# An antibody Fv against a UBC core domain from Stentor coeruleus

The Fv covered a surface made mostly of loops on a UBC core domain-containing protein from Stentor coeruleus. An acidic stretch lay near an arginine of the N-terminal helix, and further along, aromatic residues and a cysteine formed a patch beside a later helix. All structures and outcomes here were computed, and no experiment supports them.

Target sequence: MRSRACRRLEKELVQIKRDHSSFEVIPSEDEELKWRVIFSAPEDCIYTGEKYALNFTFDDTYPVESPEVVFVGKPPVHEHVYSNGFICLSSLHSGWRPSFTVASTVLSIISMLASAKNKKKPKDDKEVVRTTKGQRSKDQSWEFHDETC

Starting Fv: VH: DVQLQESGPSLVKPSQTLSLTCSVTGDPRLVKQLSWIRKFPGNRLEYMGYVNFINIKFYNPSLKSRISITRDTSKNQYYLDLNSVTTEDTATYYCANKKFNYWGQGTLVTVSA VL: DIVLTQSPATLSVTPGNSVSLSCRASQSIDLGLHWYQQKSHESPRLLIKAADILNSGIPSRFSGSGSGTDFTLSINSVETEDFGMYFCQQRYGAVLTFGGGTKLEIK

The two are predicted to dock like this:
């Protein structure tokens, strides 16, 4: 029998395909609780025409616990997005509620991008990128997320 | 694996600042968020707040004017400062990771004149 | 704040028997309840996540059930190592809260 988190995510996937067909959701073939989501930047903003990719890593208690969400590839230059892809958005941390979904999370990120007026990194970008390397690993790895499989 | 260990004074005088350190050993990458919890005499547990690896913080509103949680990544240490303590702040203080599956051993802090 | 009420306050049991511990929330918390064990002079140990998910390394004699406001921790065939305090914790609201605990003691 599949886990509760897996069954919830299967339901969410159906809803995304129905209601948010512009999001491309690619579940991991090797890991049940890991998704990649590709979306286009919102219209009429400084990122228009760009595509971005997010990696979602889900805990087995999802949606009680928030997913871990990072930009992969080339992240947007934004005051709430670190150059290593980490996202400073309260709804991914203390503001998470179990009623939130992958779709609502992507929409929150889209809204964050749409409201930006200039491309500017967080003031502490250099410090955060340095301190999230762990033991100097070159991959800004999911190892800061708890292992779930 | 990761291990968490609280350290700091066992006795603090009223009106002073209680300052504690949580040291992380083992694999520090497993600690993405560090929470502080305290247990009062009589077995009442209170969640105090957290700081995470990108310096997002949350403080229990009951403590918000008195509490500060910080970190030093180069030392793999997290800090709790609680200002203006009274005898009602006497408790065992714990640090724990985001999922609460790793806890320190706890340190008893007594606030007494 | 979401209040968690645990009952009974103390539960006396002979090893080998089974027990159930109750935690009730002041409002619906969906599945957002965790259970902890704390033995004398030890830190809390996470037993059950999200109402009914057994934490890694926890014996299968422990189980959880419930949703909404009414939750139960069950221990099948209590062992001598199981005596101690049991706490529930909600993770639904922004401010995490704990129940007052149930003491499990030898009869």
């Amino acid at each position: 029998m599949r886990s509760r988190a897996c069954r919830r995510l299967e339901k969410e996937l159906v809803q995304i395909k129905r209601d948010h067909s512009s999001f491309e959701v690619i579940p991991s073939e090797d890991e049940e609780l890991k998704w990649r989501v590709i979306f286009s930047a919102p219209e009429d903003c400084i990122y228009t025409g760009e595509k971005y990719a997010l990696n979602f890593t889900f805990d087995d208690t999802y949606p009680v616990e928030s997913p871990e969400v990072v930009f992969v590839g080339k992240p947007p230059v934004h005051e709430h997005v670190y150059s290593n892809g980490f996202i400073c958005l309260s709804s991914l941390h203390s503001g998470w509620r179990p009623s939130f979904t992958v779709a609502s999370t992507v929409l929150s990120i889209i809204s964050m991008l749409a409201s930006a007026k200039n491309k500017k990194k967080p003031k502490d970008d250099k410090e955060v990128v340095r301190t999230t390397k762990g033991q100097r690993s070159k991959d800004q790895s999911w190892e800061f997320h708890d292992e779930t499989c | 694996d990761v291990q968490l260990q609280e350290s700091g004074p066992s006795l603090v005088k009223p009106s002073q600042t209680l300052s504690l350190t949580c040291s992380v050993t083992g694999d520090p990458r497993l600690v993405k968020q560090l929470s502080w919890i305290r247990k009062f005499p009589g077995n009442r547990l209170e969640y105090m707040g957290y700081v995470n690896f990108i310096n997002i913080k949350f403080y229990n509103p009951s403590l918000k004017s008195r509490i500060s949680i910080t970190r030093d990544t180069s030392k793999n240490q997290y800090y709790l400062d609680l200002n203006s303590v009274t005898t009602e702040d006497t408790a065992t203080y714990y640090c724990a990771n985001k999922k609460f599956n790793y806890w320190g051993q706890g340190t008893l802090v007594t606030v007494s004149a | 704040d979401i209040v968690l009420t645990q009952s009974p306050a103390t539960l006396s049991v002979t090893p080998g028997n089974s027990v159930s511990l109750s935690c009730r929330a002041s409002q619906s918390i969906d599945l957002g309840l965790h259970w902890y064990q704390q033995k004398s002079h030890e830190s809390p140990r996470l037993l059950i996540k999200a109402a009914d998910i057994l934490n890694s390394g926890i014996p299968s004699r422990f189980s959880g059930s419930g949703s909404g406001t009414d939750f139960t921790l069950s221990i099948n065939s209590v062992e001598t190592e199981d005596f101690g305090m049991y706490f529930c914790q909600q993770r639904y609201g922004a401010v995490l809260t704990f129940g007052g605990g149930t003491k499990l003691e030898i009869k």

Residues are numbered sequentially along each chain, not by an antibody scheme. At the start, heavy-chain CDR-H2 lay across the target's Y82, F86, C88, H93 and S94, while the light chain met the target's R4, D60, T61, V64, E65 and P98. Each mutant was built on the working design, the best so far, and compared with it.

## 1. Heavy-chain R29D + light-chain A50V

Heavy-chain R29, in CDR-H1, rested against the target's G134. Light-chain A50, in CDR-L2, touched the target's T61 and V64 and hydrogen-bonded to R4 through its backbone. With both mutations, the modelled interface deteriorated, and the starting design was kept.

The aspartate lay against the target's Q135. The valine still reached T61 and V64 but lost the bond to R4. The Fv also shifted, drawing heavy-chain Y50 off the target's S94 and loosening heavy-chain K32 against E68. A branched side chain may have crowded the alanine's site, though the charge reversal could equally have been responsible.

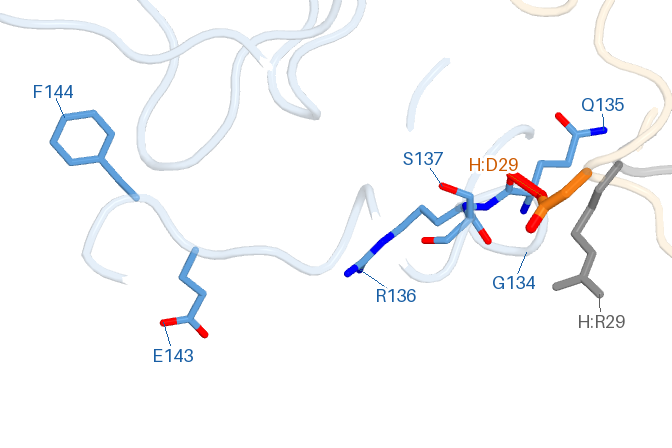
Heavy-chain R29D near the target's G134 and Q135, with the old side chain gray, the new one orange and target residues blue. In every panel, a dashed line is a polar contact in that particular model; the text counts only contacts that most of the models share.

## 2. Heavy-chain V31I + light-chain G32A

Heavy-chain V31 had no consistent partner on the target, and light-chain G32, in CDR-L1, only grazed the target's V64. The pair was predicted to be beneficial and became the working design.

The isoleucine found no steady partner either, but the alanine's methyl group settled against V64. As the Fv moved, heavy-chain I54 gained the target's F86, while heavy-chain K32 again loosened against E68. Filling a small hydrophobic gap is a plausible explanation, although neither mutation was tested alone.

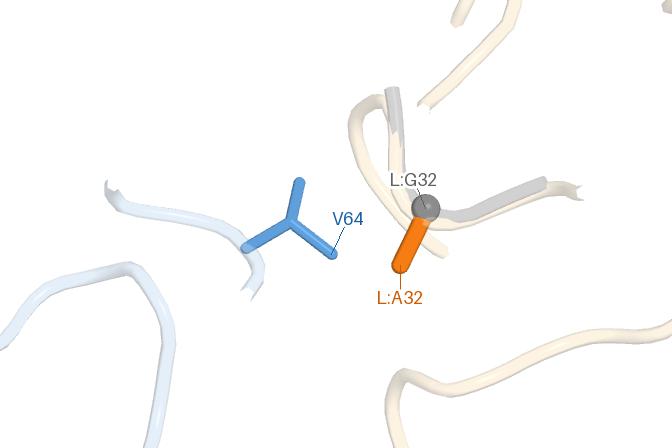
Light-chain G32A beside the target's V64.

## 3. Heavy-chain F53V

The ring of heavy-chain F53, in CDR-H2, lay against the target's F86, T132 and Q135. Replacing it with valine was predicted to be neutral, and phenylalanine stayed.

Valine kept T132 and Q135 but fell short of F86. Elsewhere, heavy-chain R29 gained contact with the target's G134, and light-chain Y92 lost a hydrogen bond to R97. The contact between the two phenylalanines appeared dispensable.

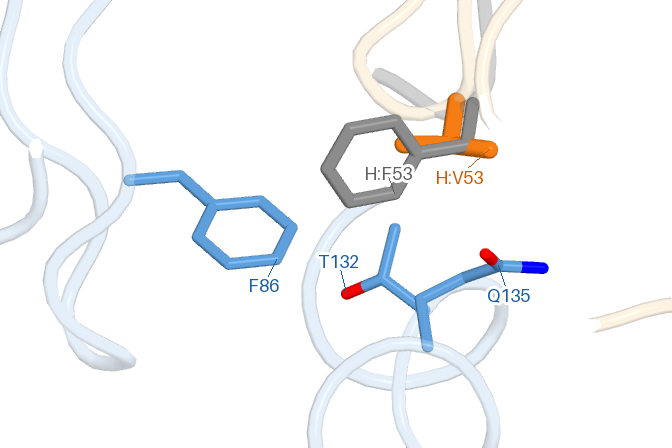
Heavy-chain F53V with the target's F86, T132 and Q135.

## 4. Light-chain A32Y

Light-chain A32 sat against the target's V64. With tyrosine there, the modelled interface deteriorated sharply, and alanine was retained.

The Fv could no longer be placed reliably, so no new contacts could be read. Most likely, a space that accepted a methyl group had no room for a phenol ring.

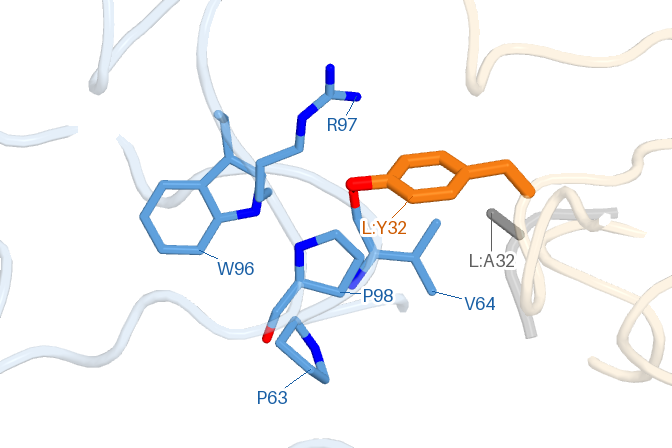
Light-chain A32Y among the target's P63, V64, W96, R97 and P98.

## 5. Light-chain R91N

Light-chain R91, in CDR-L3, formed a salt bridge with the target's E65. Asparagine was predicted to be deleterious and was not carried forward.

Shorter and uncharged, it merely brushed the target's V64. With no other mutation present, the lost pairing with E65 was the likely cause.

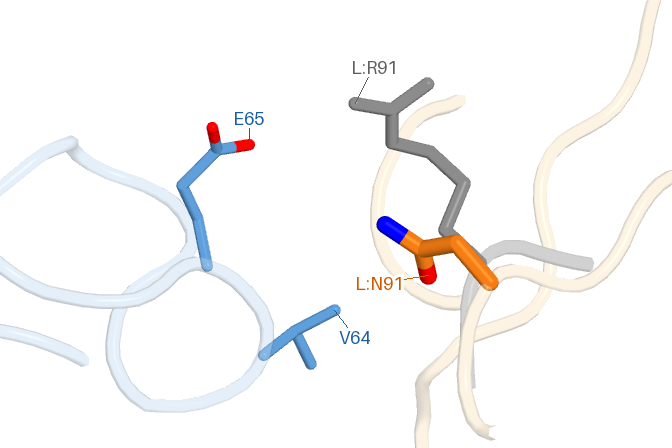
Light-chain R91N near the target's V64 and E65.

## 6. Heavy-chain F53H

Heavy-chain F53 still touched the target's F86, T132 and Q135. Histidine improved the modelled interface and entered the working design.

It kept the same partners. Nearby, heavy-chain R29 gained a backbone hydrogen bond to Q135 and heavy-chain K32 came against that residue too, while light-chain Y92 lost its bond to the target's R97. A smaller, more polar ring may have suited this partly polar site and let CDR-H1 settle closer.

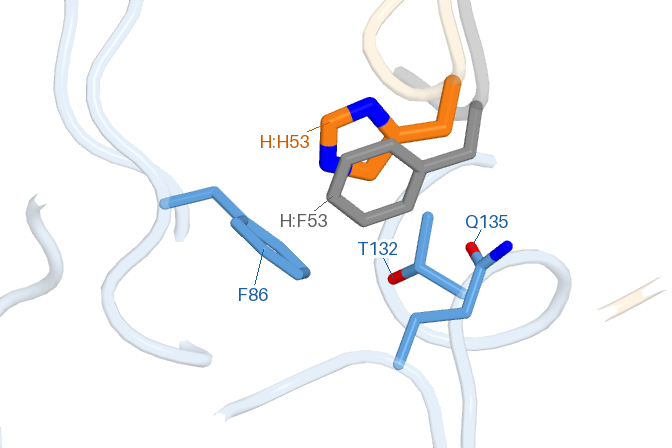
Heavy-chain F53H with the target's F86, T132 and Q135.

## 7. Heavy-chain N52S + H53T

Heavy-chain N52 hydrogen-bonded to the target's H93, and its neighbour H53 touched the target's F86, T132 and Q135. This mutant was predicted to be deleterious, leaving the working design unchanged.

Serine made no lasting contact, and threonine only skimmed the target's V128, T131, T132 and Q135. Since the similarly sized valine had been tolerated at position 53, size alone was an unlikely explanation. Weakening adjacent contacts together may have been too much.

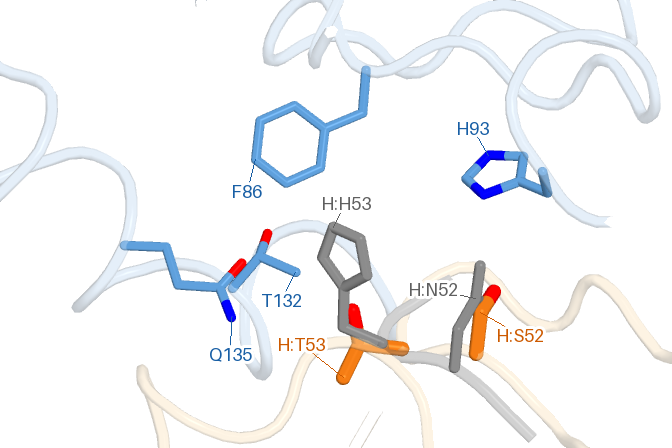
Heavy-chain N52S + H53T near the target's F86, H93, T132 and Q135.

## 8. Heavy-chain N55H + I56F + F58Q

In heavy-chain CDR-H2, N55 lay just within reach of the target's D124 and V128, I56 rested on C88 and H93, and F58 covered S94. The modelled interface deteriorated, and none of the mutations was kept.

The new histidine hydrogen-bonded to the target's E127, and the phenylalanine added S90 to the isoleucine's partners. However, the glutamine scarcely reached S94, and heavy-chain H53 lost the target's Q135. Larger side chains may have unsettled the loop, but no single mutation could be blamed.

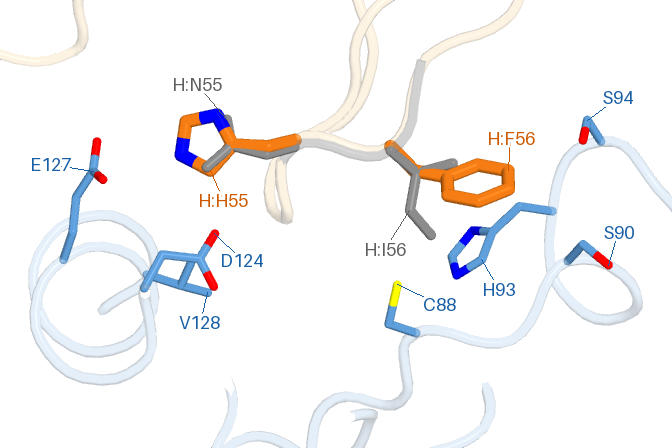
Heavy-chain N55H + I56F with the target's C88, S90, H93, D124, E127 and V128.

## 9. Heavy-chain N55K + light-chain Y92Q

Heavy-chain N55 had only glancing contact with the target's D124 and V128, while light-chain Y92, in CDR-L3, lay against P98. Together the mutations were predicted to be deleterious, so both were dropped.

The lysine formed salt bridges with the target's D124 and E127 and touched V128. The glutamine still met P98, but heavy-chain H53 again lost the target's Q135. Exposed salt bridges often yield little, and these may not have offset the loss of an aromatic ring against proline.

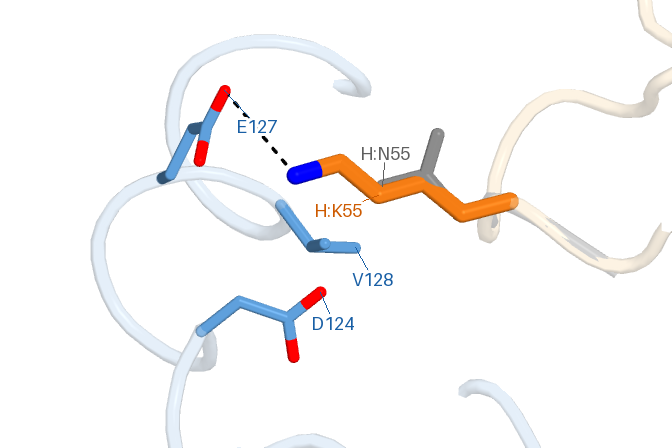
Heavy-chain N55K with the target's D124, E127 and V128.

## 10. Heavy-chain F58Y + light-chain L31F

Heavy-chain F58 rested on the target's S94, and light-chain L31, in CDR-L1, on R4. The modelled interface was essentially unchanged, and the working design stood.

Both new rings kept those partners, although light-chain A50 slipped off the target's V64. The extra bulk apparently found nothing more to engage.

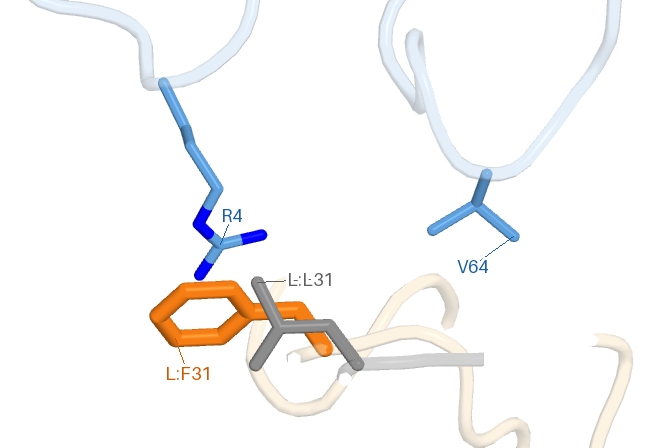
Light-chain L31F near the target's R4 and V64.

## 11. Light-chain K49R + D52E

Light-chain K49, a framework residue, formed a salt bridge with the target's D60 and touched T61. Light-chain D52, in CDR-L2, paired with the target's R4. These exchanges were predicted to be neutral and were not adopted.

Arginine and glutamate reproduced the same contacts, suggesting that both sites could absorb a longer side chain of the same charge.

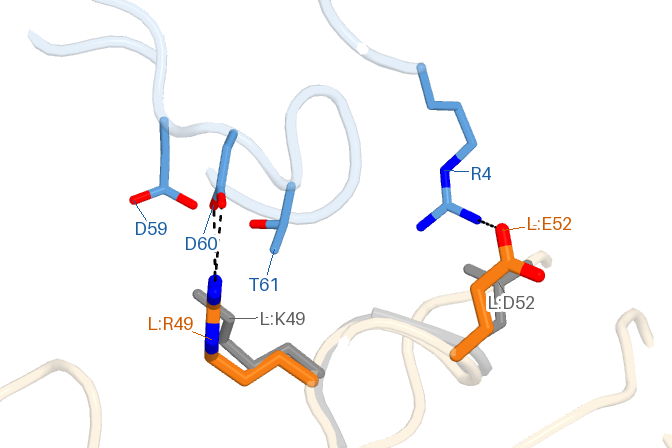
Light-chain K49R + D52E with the target's R4, D59, D60 and T61.

## 12. Heavy-chain R29I + F58N + light-chain A94S

Heavy-chain R29 hydrogen-bonded through its backbone to the target's Q135, and heavy-chain F58 lay on the target's S94. Light-chain A94 lightly touched the target's S94 and R97. The modelled interface improved, and all three mutations joined the working design.

The isoleucine preserved the backbone bond and also nestled against Q135, which heavy-chain H53 no longer touched. The asparagine kept the target's S94, and the new serine stayed as marginal as the alanine. A closer fit at Q135 may have helped, as may a polar side chain facing the target's serine, but their shares could not be separated.

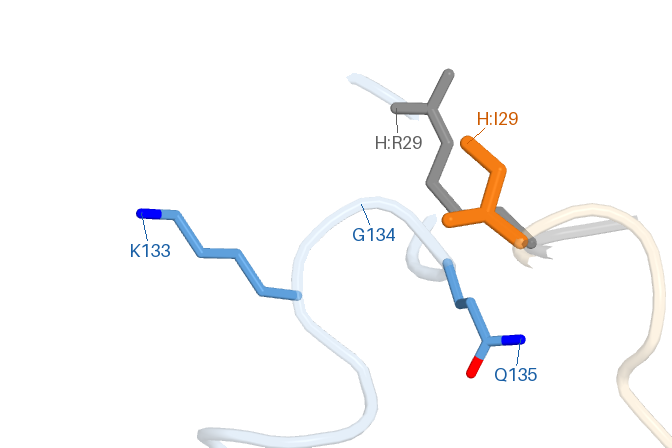
Heavy-chain R29I with the target's K133, G134 and Q135.

## 13. Heavy-chain F100M

Heavy-chain F100, in CDR-H3, made no persistent contact with the target. Methionine was predicted to be neutral, and phenylalanine remained.

The methionine did not engage the target either, which probably explains the result. Heavy-chain N52 lost its hydrogen bond to the target's H93 at no evident cost.

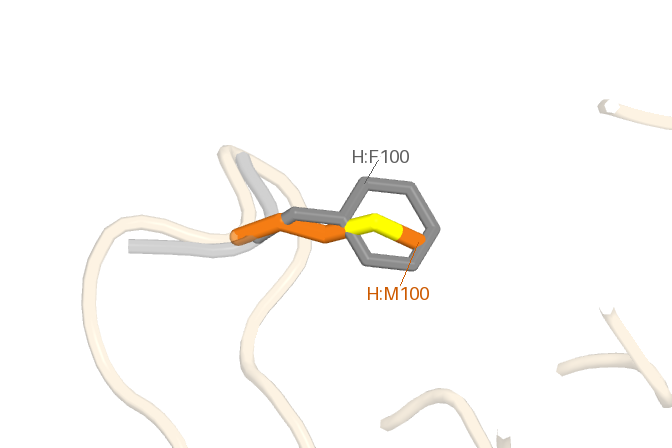
Heavy-chain F100M, with no target residue close enough to draw.

## 14. Heavy-chain I56G + K99H + light-chain D52S

Heavy-chain I56 touched the target's C88 and H93. Heavy-chain K99, in CDR-H3, formed a salt bridge with the target's D59, as light-chain D52 did with R4. The modelled interface held about level, and the working design was kept.

Glycine made no steady contact, histidine lay against the target's E65, and serine hardly reached R4. The bond from heavy-chain N52 to the target's H93 also disappeared. The contacts did not explain why so many losses cost so little.

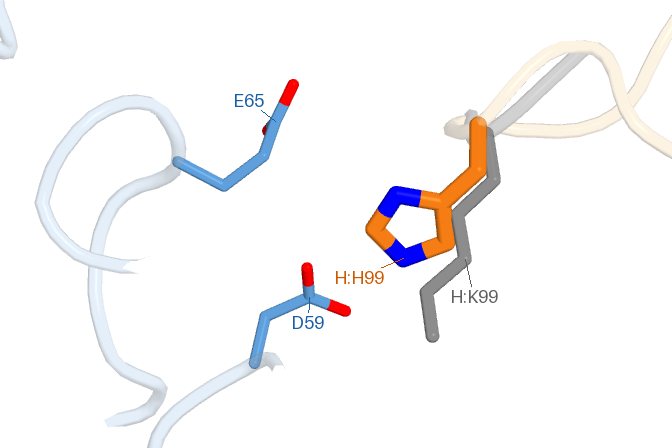
Heavy-chain K99H with the target's D59 and E65.

## 15. Heavy-chain N58T + light-chain A50F + S94L

Heavy-chain N58 met the target's S94, and light-chain S94 grazed the target's S94 and R97. Light-chain A50 sat against the target's T61 and V64, its backbone bonded to R4. The combination was predicted to be strongly deleterious and was discarded.

No trustworthy arrangement of the complex emerged. Crowding by the phenylalanine was a reasonable suspect, since the mutant with valine there had also fared poorly, but neither was tested alone.

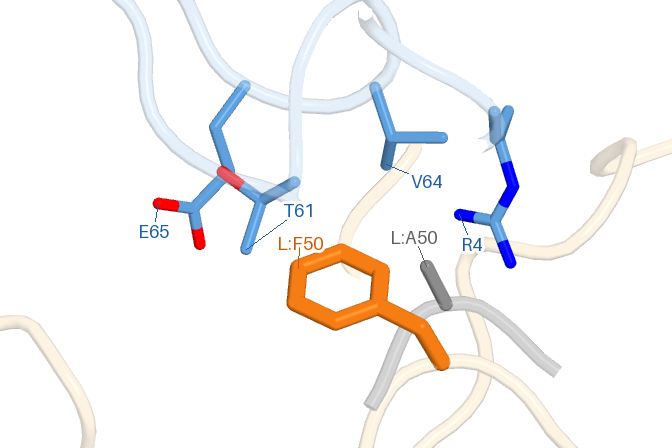
Light-chain A50F near the target's R4, T61, V64 and E65.

## The best design

Mutant 12 was the best overall, with a confidently modelled interface that was predicted to be far better than the starting one. It carried heavy-chain R29I + V31I + F53H + F58N and light-chain G32A + A94S.

Final Fv: VH: DVQLQESGPSLVKPSQTLSLTCSVTGDPILIKQLSWIRKFPGNRLEYMGYVNHINIKNYNPSLKSRISITRDTSKNQYYLDLNSVTTEDTATYYCANKKFNYWGQGTLVTVSA VL: DIVLTQSPATLSVTPGNSVSLSCRASQSIDLALHWYQQKSHESPRLLIKAADILNSGIPSRFSGSGSGTDFTLSINSVETEDFGMYFCQQRYGSVLTFGGGTKLEIK

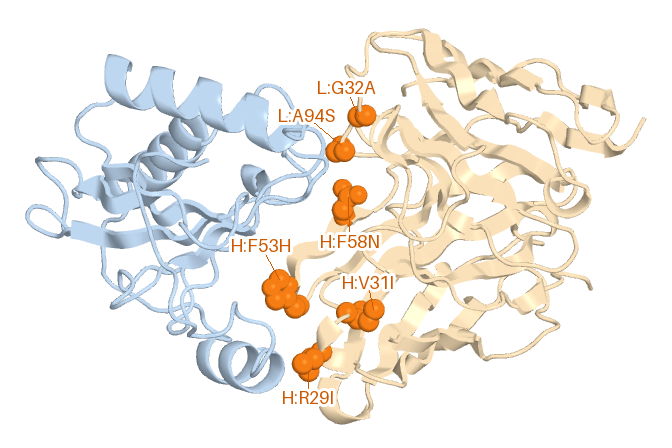
The final complex, with the target pale blue, the Fv pale orange and side chains that differ from the start as orange spheres.

## What this target wants from a binder

Around the target's V64, the predictions favored small side chains: alanine at light-chain 32 and, less certainly, at light-chain 50. They also favored arginine at light-chain 91, opposite the target's E65. The target's D60 accepted lysine or arginine at light-chain 49, whereas the salt bridges to D59 and R4 seemed less essential.

On the heavy-chain side, the predictions favored histidine at 53, against the target's F86 and T132. In the best model, heavy-chain I29, I31 and K32 all hydrogen-bonded with the target's Q135, K32 paired with E68, and Y50 and N58 met S94. Heavy-chain I54 covered the target's Y82, F86, C88 and V128, and light-chain Y92 lay on P98, though neither was mutated alone.

The predictions argued most clearly against a bulky ring at light-chain 32 and against replacing light-chain R91 with a short, neutral residue. Mutants that enlarged light-chain 50, shortened heavy-chain 52 and 53 together, or reached from heavy-chain 55 toward the target's E127 also fared poorly, even when they gained contacts.